Engineer: The target is the cell division protein ZapA: MSIMQKPIEVTILGQKFVIKSDSDESYVREVAAFVDQKMNDVLQKTKSVSNLNVAILSAMNIADEYFSYKKKKDQSVQAVEKKIGEMIELVDLHL

The starting antibody Fv, numbered sequentially along its heavy (H:) and light (L:) chains, is: VH: QVQLVQSGAEVKKPGASVKVSCKASGYAFNFYLIHWVRQAPGQRLEWMGDIFPHDGDTGYNQKFKGRVTITRDTSASTAYMELSSLRSEDTAVYYCAREFSGAYVSWGQGTLVTVSS VL: DIVMTQSPLSLPVTPGEPASISCRSRQSLLSWLGIARLAWYLQKPGQSPQLLIYKGSDRASGVPDRFSGSGSGTDFTLKISRVEAEDVGVYYCFQSLYLPDTFGGGTKLEIK

Backbone model:
């Protein structure tokens, strides 16, 4: 069985790219729009005009946001577990 | 242009529930966190929780644990916040907001929820 | 919860003069890459908050250049170089590095 990948045209930093994917077209376009917004934010804040530098900085920012989000979620879970444990311990002392 | 349009003001009695909607347009709804923030009269802004619309993953402020449920409908580009077991202290303006790069860059107009006996 | 301490609480200013608002936390608000997860909002009377500064010093789109943000990992400052009448409202600092996301207590800027 062959799986056909559809060519999907997206625009990033004002440039057109063709992405071949068997994913849903709307998903690919939404990811591209997200990346485009990140790159335009970097472009406006950097003194460099190099598209390569913009791409590298954007990748670093995306990675930083990903790891920050993971760390944030882990700390929230740990805080809840600690609070529940303290409440259980308090109940045991009064039984 | 990015817009977050919230449902209208609500008047509720203590013990009831309220569900506020937030319809998004002008951006890729699935890939930006939507946050819910409230502001009681004369008080600071208070974060309630968030949702990542793509997978529906939520985070909640423990202050509201058990009373807040955040959901979304991706086909309608709409997020919802439901607050149950309402108390008079829950009288506030409730906002939805879209996150970009760790900040809330777009805000809904706010929904006044009044809880009175 | 990360406490965001603002000062002053009230800031009466003569139009045309500068204003400065401080925000402090006990914990660093820098990500592992050194990016501040610190923002400033203005809430004008009767309106939703609006973003002024994110990442500690980056101006949001459409925000005049008289607004600037600076700071270290625990000590941040919002400056308005020349206050205008339209700047009246409550200013909030905000952190998003740790759950729950938290806001400062606010600084009410008023015209003298």
């Amino acid at each position: 069985m062959s799986i056909m990948q559809k060519p999907i045209e997206v625009t990033i930093l004002g440039q057109k790219f063709v992405i071949k994917s068997d994913s849903d077209e709307s998903y690919v376009r939404e990811v591209a729009a997200f990346v485009d917004q990140k790159m335009n934010d970097v472009l406006q804040k950097t003194k460099s005009v190099s598209n390569l530098n913009v791409a590298i900085l954007s990748a670093m920012n995306i990675a930083d946001e990903y790891f920050s989000y993971k760390k944030k979620k882990d700390q929230s879970v740990q805080a809840v577990e600690k609070k529940i444990g303290e409440m259980i311990e308090l109940v045991d002392l009064h039984l | 242009q990015v817009q977050l349009v919230q449902s209208g003001a609500e008047v509720k009695k203590p013990g009831a529930s309220v569900k506020v909607s937030c319809k998004a347009s002008g951006y890729a709804f699935n890939f930006y966190l939507i946050h819910w923030v409230r502001q009681a009269p004369g008080q600071r802004l208070e974060w309630m929780g968030d949702i990542f619309p793509h997978d529906g993953d939520t985070g909640y402020n423990q202050k509201f644990k058990g009373r807040v449920t955040i959901t979304r409908d991706t086909s309608a580009s709409t997020a919802y916040m439901e607050l149950s077991s309402l108390r008079s202290e829950d009288t506030a303006v409730y906002y939805c907001a879209r996150e970009f790069s760790g900040a809330y860059v777009s805000w809904g107009q706010g929904t006044l929820v009044t809880v009175s006996s | 919860d990360i406490v965001m301490t603002q000062s002053p609480l009230s800031l009466p200013v003569t139009p045309g003069e500068p204003a400065s608002i401080s925000c402090r936390s006990r914990q660093s608000l820098l990500s592992w890459l050194g990016i501040a997860r610190l923002a400033w909002y203005l809430q004008k009377p009767g309106q939703s908050p609006q973003l002024l500064i994110y990442k500690g010093s980056d101006r949001a789109s459409g925000v005049p250049d008289r607004f600037s943000g600076s700071g270290s990992g625990t000590d941040f400052t919002l400056k308005i170089s020349r206050v205008e009448a339209e700047d009246v409202g409550v200013y909030y600092c905000f952190q998003s590095l740790y759950l729950p996301d938290t806001f400062g207590g606010g600084t009410k800027l008023e015209i003298k």

Analyst: All structures and outcomes here are computed rather than measured, so real binding may differ.

Engineer: What happens with H:Y32→N + H:F100→L?

Analyst: The modelled interface deteriorates sharply. Originally, H:Y32 in CDR-H1 lies against ZapA's F34 and hydrogen-bonds to Q37, while H:F100 in CDR-H3 covers Q37, K38 and D41. The candidate has no reliable placement, perhaps because smaller side chains cover this helix poorly.

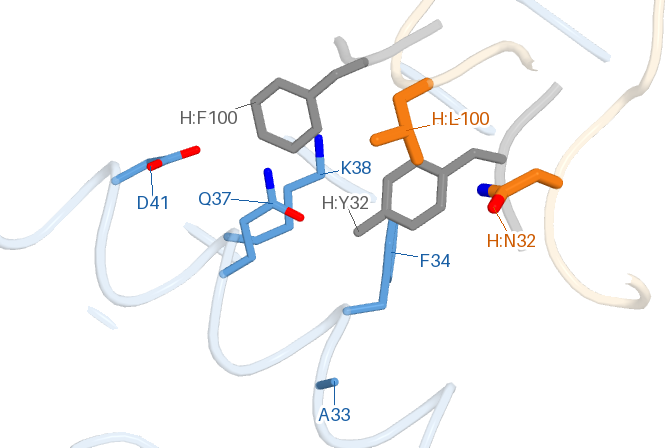
H:Y32→N + H:F100→L near ZapA's F34, Q37, K38 and D41, with old side chains gray, new ones orange and target residues blue. The close-ups each come from a single predicted structure, whose polar contacts are dashed; the text follows the consensus of the predictions, so the two can differ.

Engineer: And L:I35→Y + L:Y54→E?

Analyst: Predicted affinity falls steeply. L:I35 only grazes the target's N61 and D64, but framework residue L:Y54 hydrogen-bonds to D41 and rests against K45. Glutamate could repel D41, though the binding mode is too uncertain to tell.

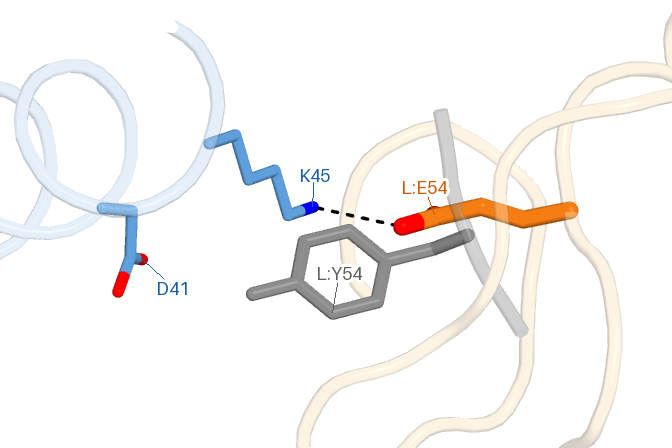
L:Y54→E beside ZapA's D41 and K45.

Engineer: How does H:L33→Y + L:D101→S fare?

Analyst: It underperforms in silico. H:L33 normally touches ZapA's Y69, and L:D101 in CDR-L3 forms a salt bridge with K72. Serine cannot supply that charge, which may matter, but the candidate's contacts are unresolved.

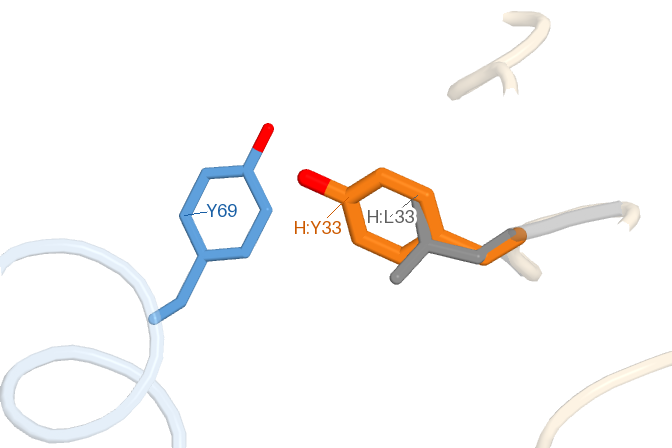
H:L33→Y near ZapA's Y69, with the variant laid onto the earlier design's pose.

Engineer: What about H:F31→I + H:S101→I?

Analyst: That pair is predicted to be very damaging, so we still have the starting design. H:F31 nestles against the target's Y27, E30 and V31, while H:S101 hydrogen-bonds to K38 and E65. No dependable pose emerges. Isoleucine offers neither a flat ring nor a hydroxyl, and either loss could be responsible.

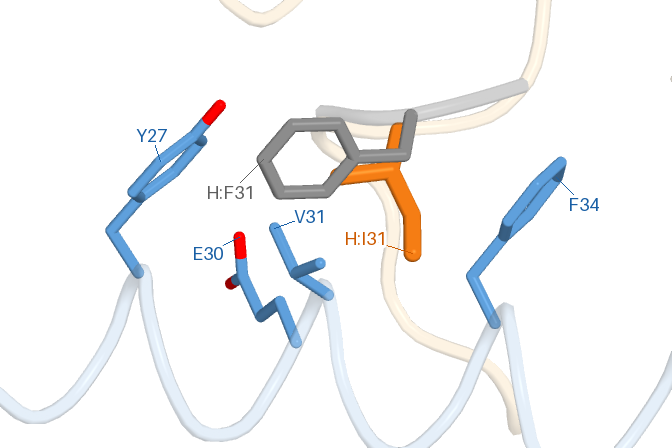
H:F31→I beside ZapA's Y27, E30, V31 and F34.

Engineer: What comes of H:L33→F + H:S101→N?

Analyst: The modelled interface improves, and this becomes the working design. H:F33 keeps the contact with ZapA's Y69, now between aromatic rings. H:N101 still hydrogen-bonds to K38 but trades E65 for D41; an amide suits such opposite charges because it both accepts and donates hydrogen bonds. H:F100 also gains contact with F34. The swaps' separate contributions are unknown.

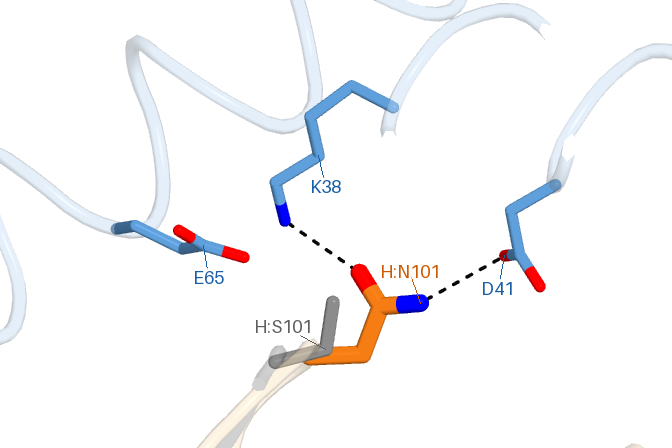
H:S101→N among ZapA's K38, D41 and E65.

Engineer: From there, what does H:N30→D + L:S31→V do?

Analyst: It is predicted to bind much worse, without a trustworthy pose. In the working design, H:N30 hydrogen-bonds to the target's E30, and L:S31 to D64. Aspartate would bring like charges together and valine lacks a hydroxyl, so both acids probably lose a partner.

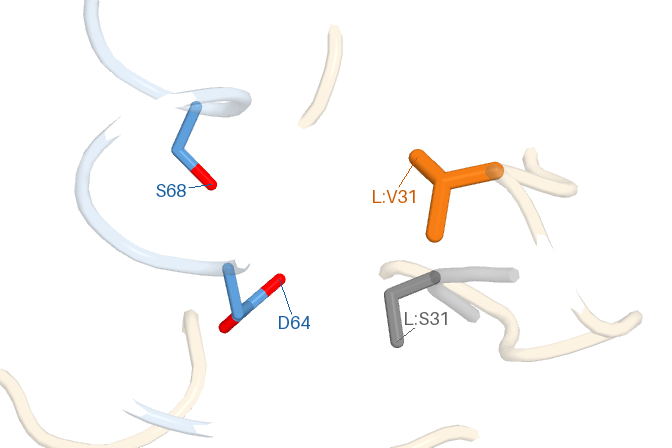
L:S31→V near ZapA's D64 and S68.

Engineer: And H:N101→R + L:S96→T?

Analyst: This candidate underperforms badly in silico and cannot be placed with confidence. The swaps replace the amide linking ZapA's K38 and D41, and add a branch where the L:S96 backbone hydrogen-bonds to K72. Arginine may be too long, or repelled by K38.

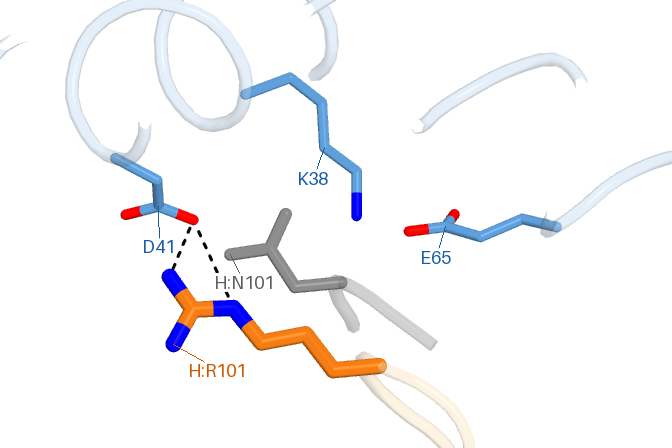
H:N101→R near ZapA's K38, D41 and E65.

Engineer: Suppose the pairing is H:D57→I + H:N101→R?

Analyst: Predicted affinity again drops a long way, and the pose is uncertain. Isoleucine cannot reproduce the hydrogen bond from H:D57, in CDR-H2, to the target's Y69, or its salt bridge with K73. The shared arginine is a suspect in both candidates, although it never appears alone.

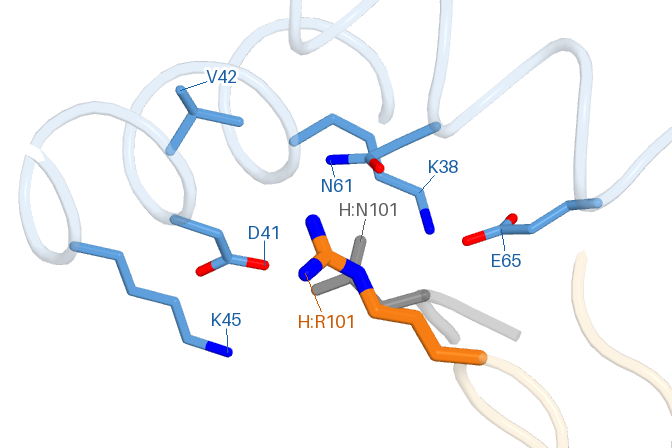
H:N101→R amid ZapA's K38, D41, V42, K45, N61 and E65.

Engineer: How about H:F33→V + L:K55→Y?

Analyst: The modelled interface deteriorates. Valine seems too short to reach ZapA's Y69 as phenylalanine does. In CDR-L2, position L:55 switches its hydrogen bond from N61 to E65. The H:N101 backbone also picks up E65, while H:N30 sits less snugly on E30. The new bonds apparently do not cover the losses.

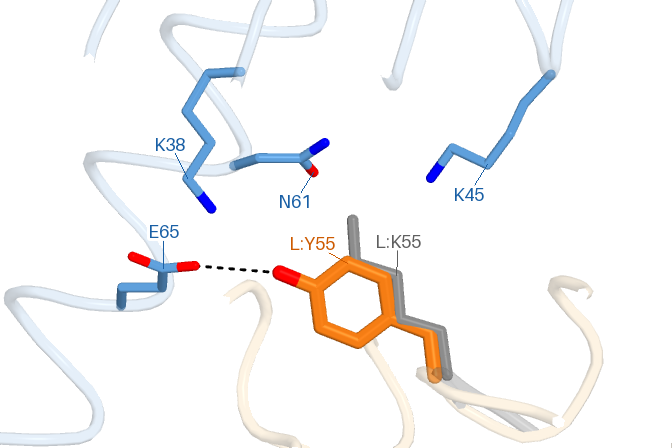
L:K55→Y near ZapA's K38, K45, N61 and E65.

Engineer: What is the result of H:Y32→F + L:L30→S?

Analyst: It is predicted to bind worse. H:F32 still lies against the target's F34 and Q37 but loses the hydrogen bond to Q37, and H:F100 slips off F34. That suggests the hydroxyl matters. Position L:30 has no lasting target contact either way, though it could affect the shape of CDR-L1.

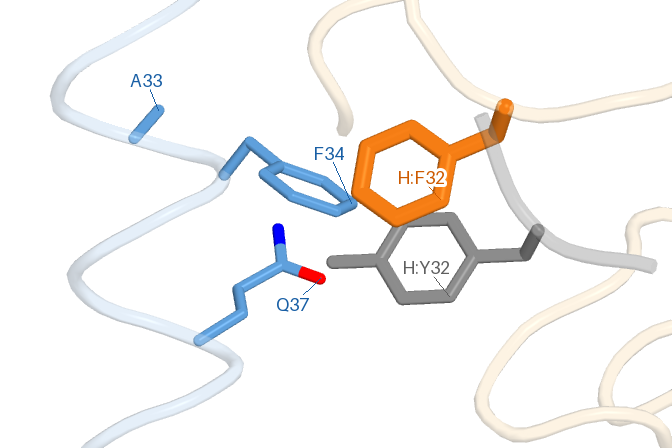
H:Y32→F beside ZapA's A33, F34 and Q37.

Engineer: And H:F31→Y + L:S31→T?

Analyst: These swaps are predicted to be severely damaging. H:Y31 keeps ZapA's Y27 and E30 but loses V31. Nearby, H:N30 loses its hold on E30, and H:Y32 fits less closely against Q37. L:T31 retains the D64 hydrogen bond and adds close contact there. With the losses clustered in CDR-H1, the added hydroxyl is the likelier cause.

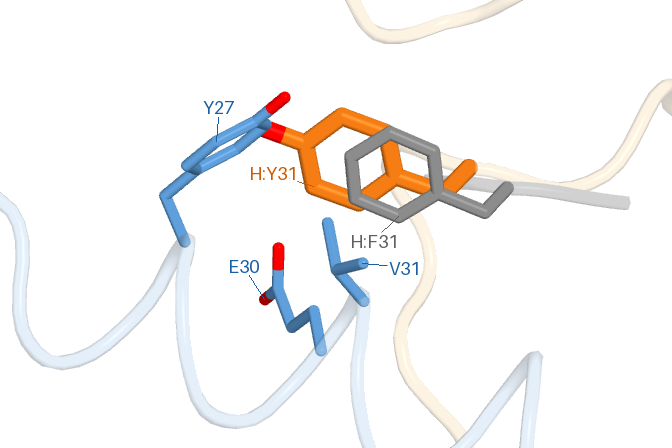
H:F31→Y against ZapA's Y27, E30 and V31.

Engineer: Where does H:Y27→S + H:A28→Y lead?

Analyst: It outperforms the working design in silico and replaces it. Position H:27 has no stable target contact before or after. Whereas H:A28 touches only ZapA's E30, tyrosine spreads across R29, E30 and A33. H:N30 adds a backbone hydrogen bond to E30, while H:F100 loses D41. Broader coverage of the helix plausibly helps, but an indirect effect of H:S27 remains possible.

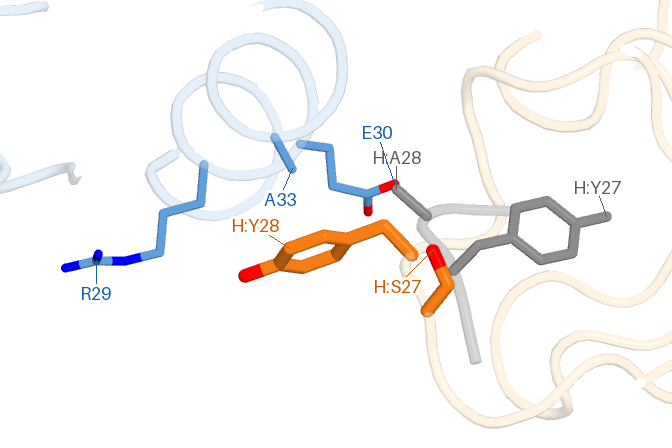
H:Y27→S + H:A28→Y near ZapA's R29, E30 and A33.

Engineer: What does H:N30→T + H:H54→G change?

Analyst: The pair is predicted to be tolerated, with about the same result, so the working design stays. H:T30 preserves the hydrogen bonding to the target's E30, with less surface contact. Glycine gives up the contact between H:H54 and Y27, which may therefore be dispensable.

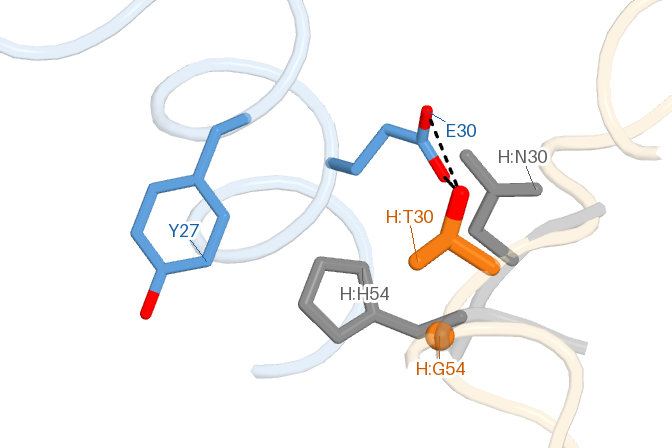
H:N30→T + H:H54→G beside ZapA's Y27 and E30.

Engineer: And L:R37→Y + L:Y98→R?

Analyst: Predicted affinity falls. L:R37 in CDR-L1 forms a salt bridge with ZapA's D64 and a hydrogen bond to S68. Tyrosine instead hydrogen-bonds to D64 and leans on E65. Position L:98 goes from brushing K71 and K72 to touching Q75, and L:W32 loses F67. Removing a positive charge beside D64 is a plausible cost.

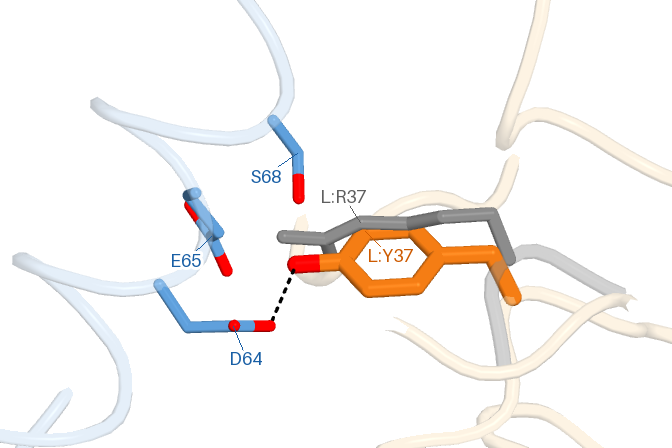
L:R37→Y near ZapA's D64, E65 and S68.

Engineer: How does H:N30→R + L:L97→Y do?

Analyst: It is predicted to be advantageous and becomes the working design. Where asparagine engages only the target's E30, the long, positive H:R30 forms salt bridges with D24 and E30, hydrogen-bonds to S26 and lies along Y27. In CDR-L3, leucine's glancing contact with S68 and K72 gives way to a ring resting on S68 and K71. The H:D57 salt bridge with K73 reappears, while H:Y28 loses R29. Either swap may contribute.

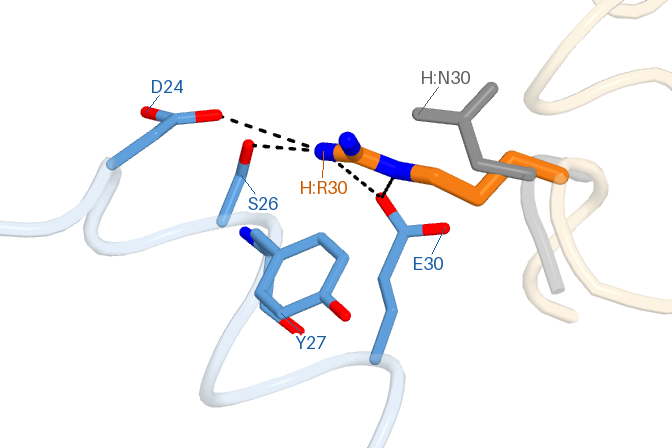
H:N30→R among ZapA's D24, S26, Y27 and E30.

Engineer: Which design is best overall?

Analyst: This one, with a confidently modelled interface, is predicted to bind far better than the start. It carries H:Y27→S + H:A28→Y + H:N30→R + H:L33→F + H:S101→N + L:L97→Y: VH: QVQLVQSGAEVKKPGASVKVSCKASGSYFRFYFIHWVRQAPGQRLEWMGDIFPHDGDTGYNQKFKGRVTITRDTSASTAYMELSSLRSEDTAVYYCAREFNGAYVSWGQGTLVTVSS VL: DIVMTQSPLSLPVTPGEPASISCRSRQSLLSWLGIARLAWYLQKPGQSPQLLIYKGSDRASGVPDRFSGSGSGTDFTLKISRVEAEDVGVYYCFQSYYLPDTFGGGTKLEIK

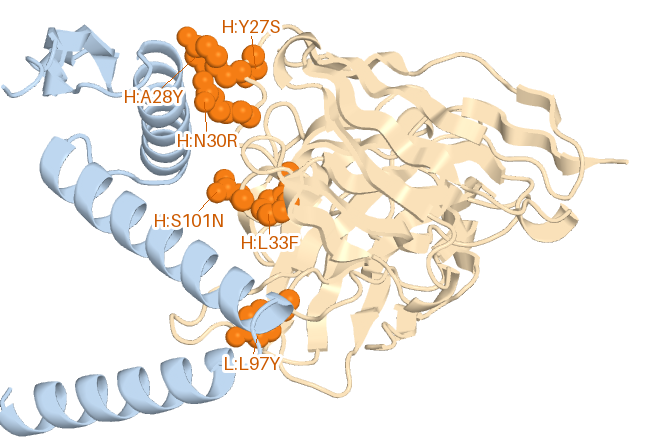
The whole final complex, with ZapA pale blue, the binder pale orange and side chains that differ from the start as orange spheres.

Engineer: So what does ZapA want from a binder?

Analyst: The predictions favor aromatic rings laid along its helices. H:Y28 covers the target's E30 and A33, H:F31 reaches Y27 and V31, and H:Y32 and H:F100 cover F34 and Q37. H:F33 meets Y69, and L:Y97 meets S68 and K71.

They also favor complementary charges: H:R30 for D24 and E30, L:R37 for D64, H:D57 for K73 and L:D101 for K72. Neutral hydrogen-bonding groups complete the fit, with H:N101 between K38 and D41, L:Y54 at D41 and the small L:S31 at D64.

The predictions discourage shrinking the contacting rings, adding a hydroxyl at H:31 or removing the one at H:32. They also weigh against acids facing E30 or D41, and against isoleucine or arginine at H:101. Since every candidate pairs its swaps, these single-position preferences remain inferences.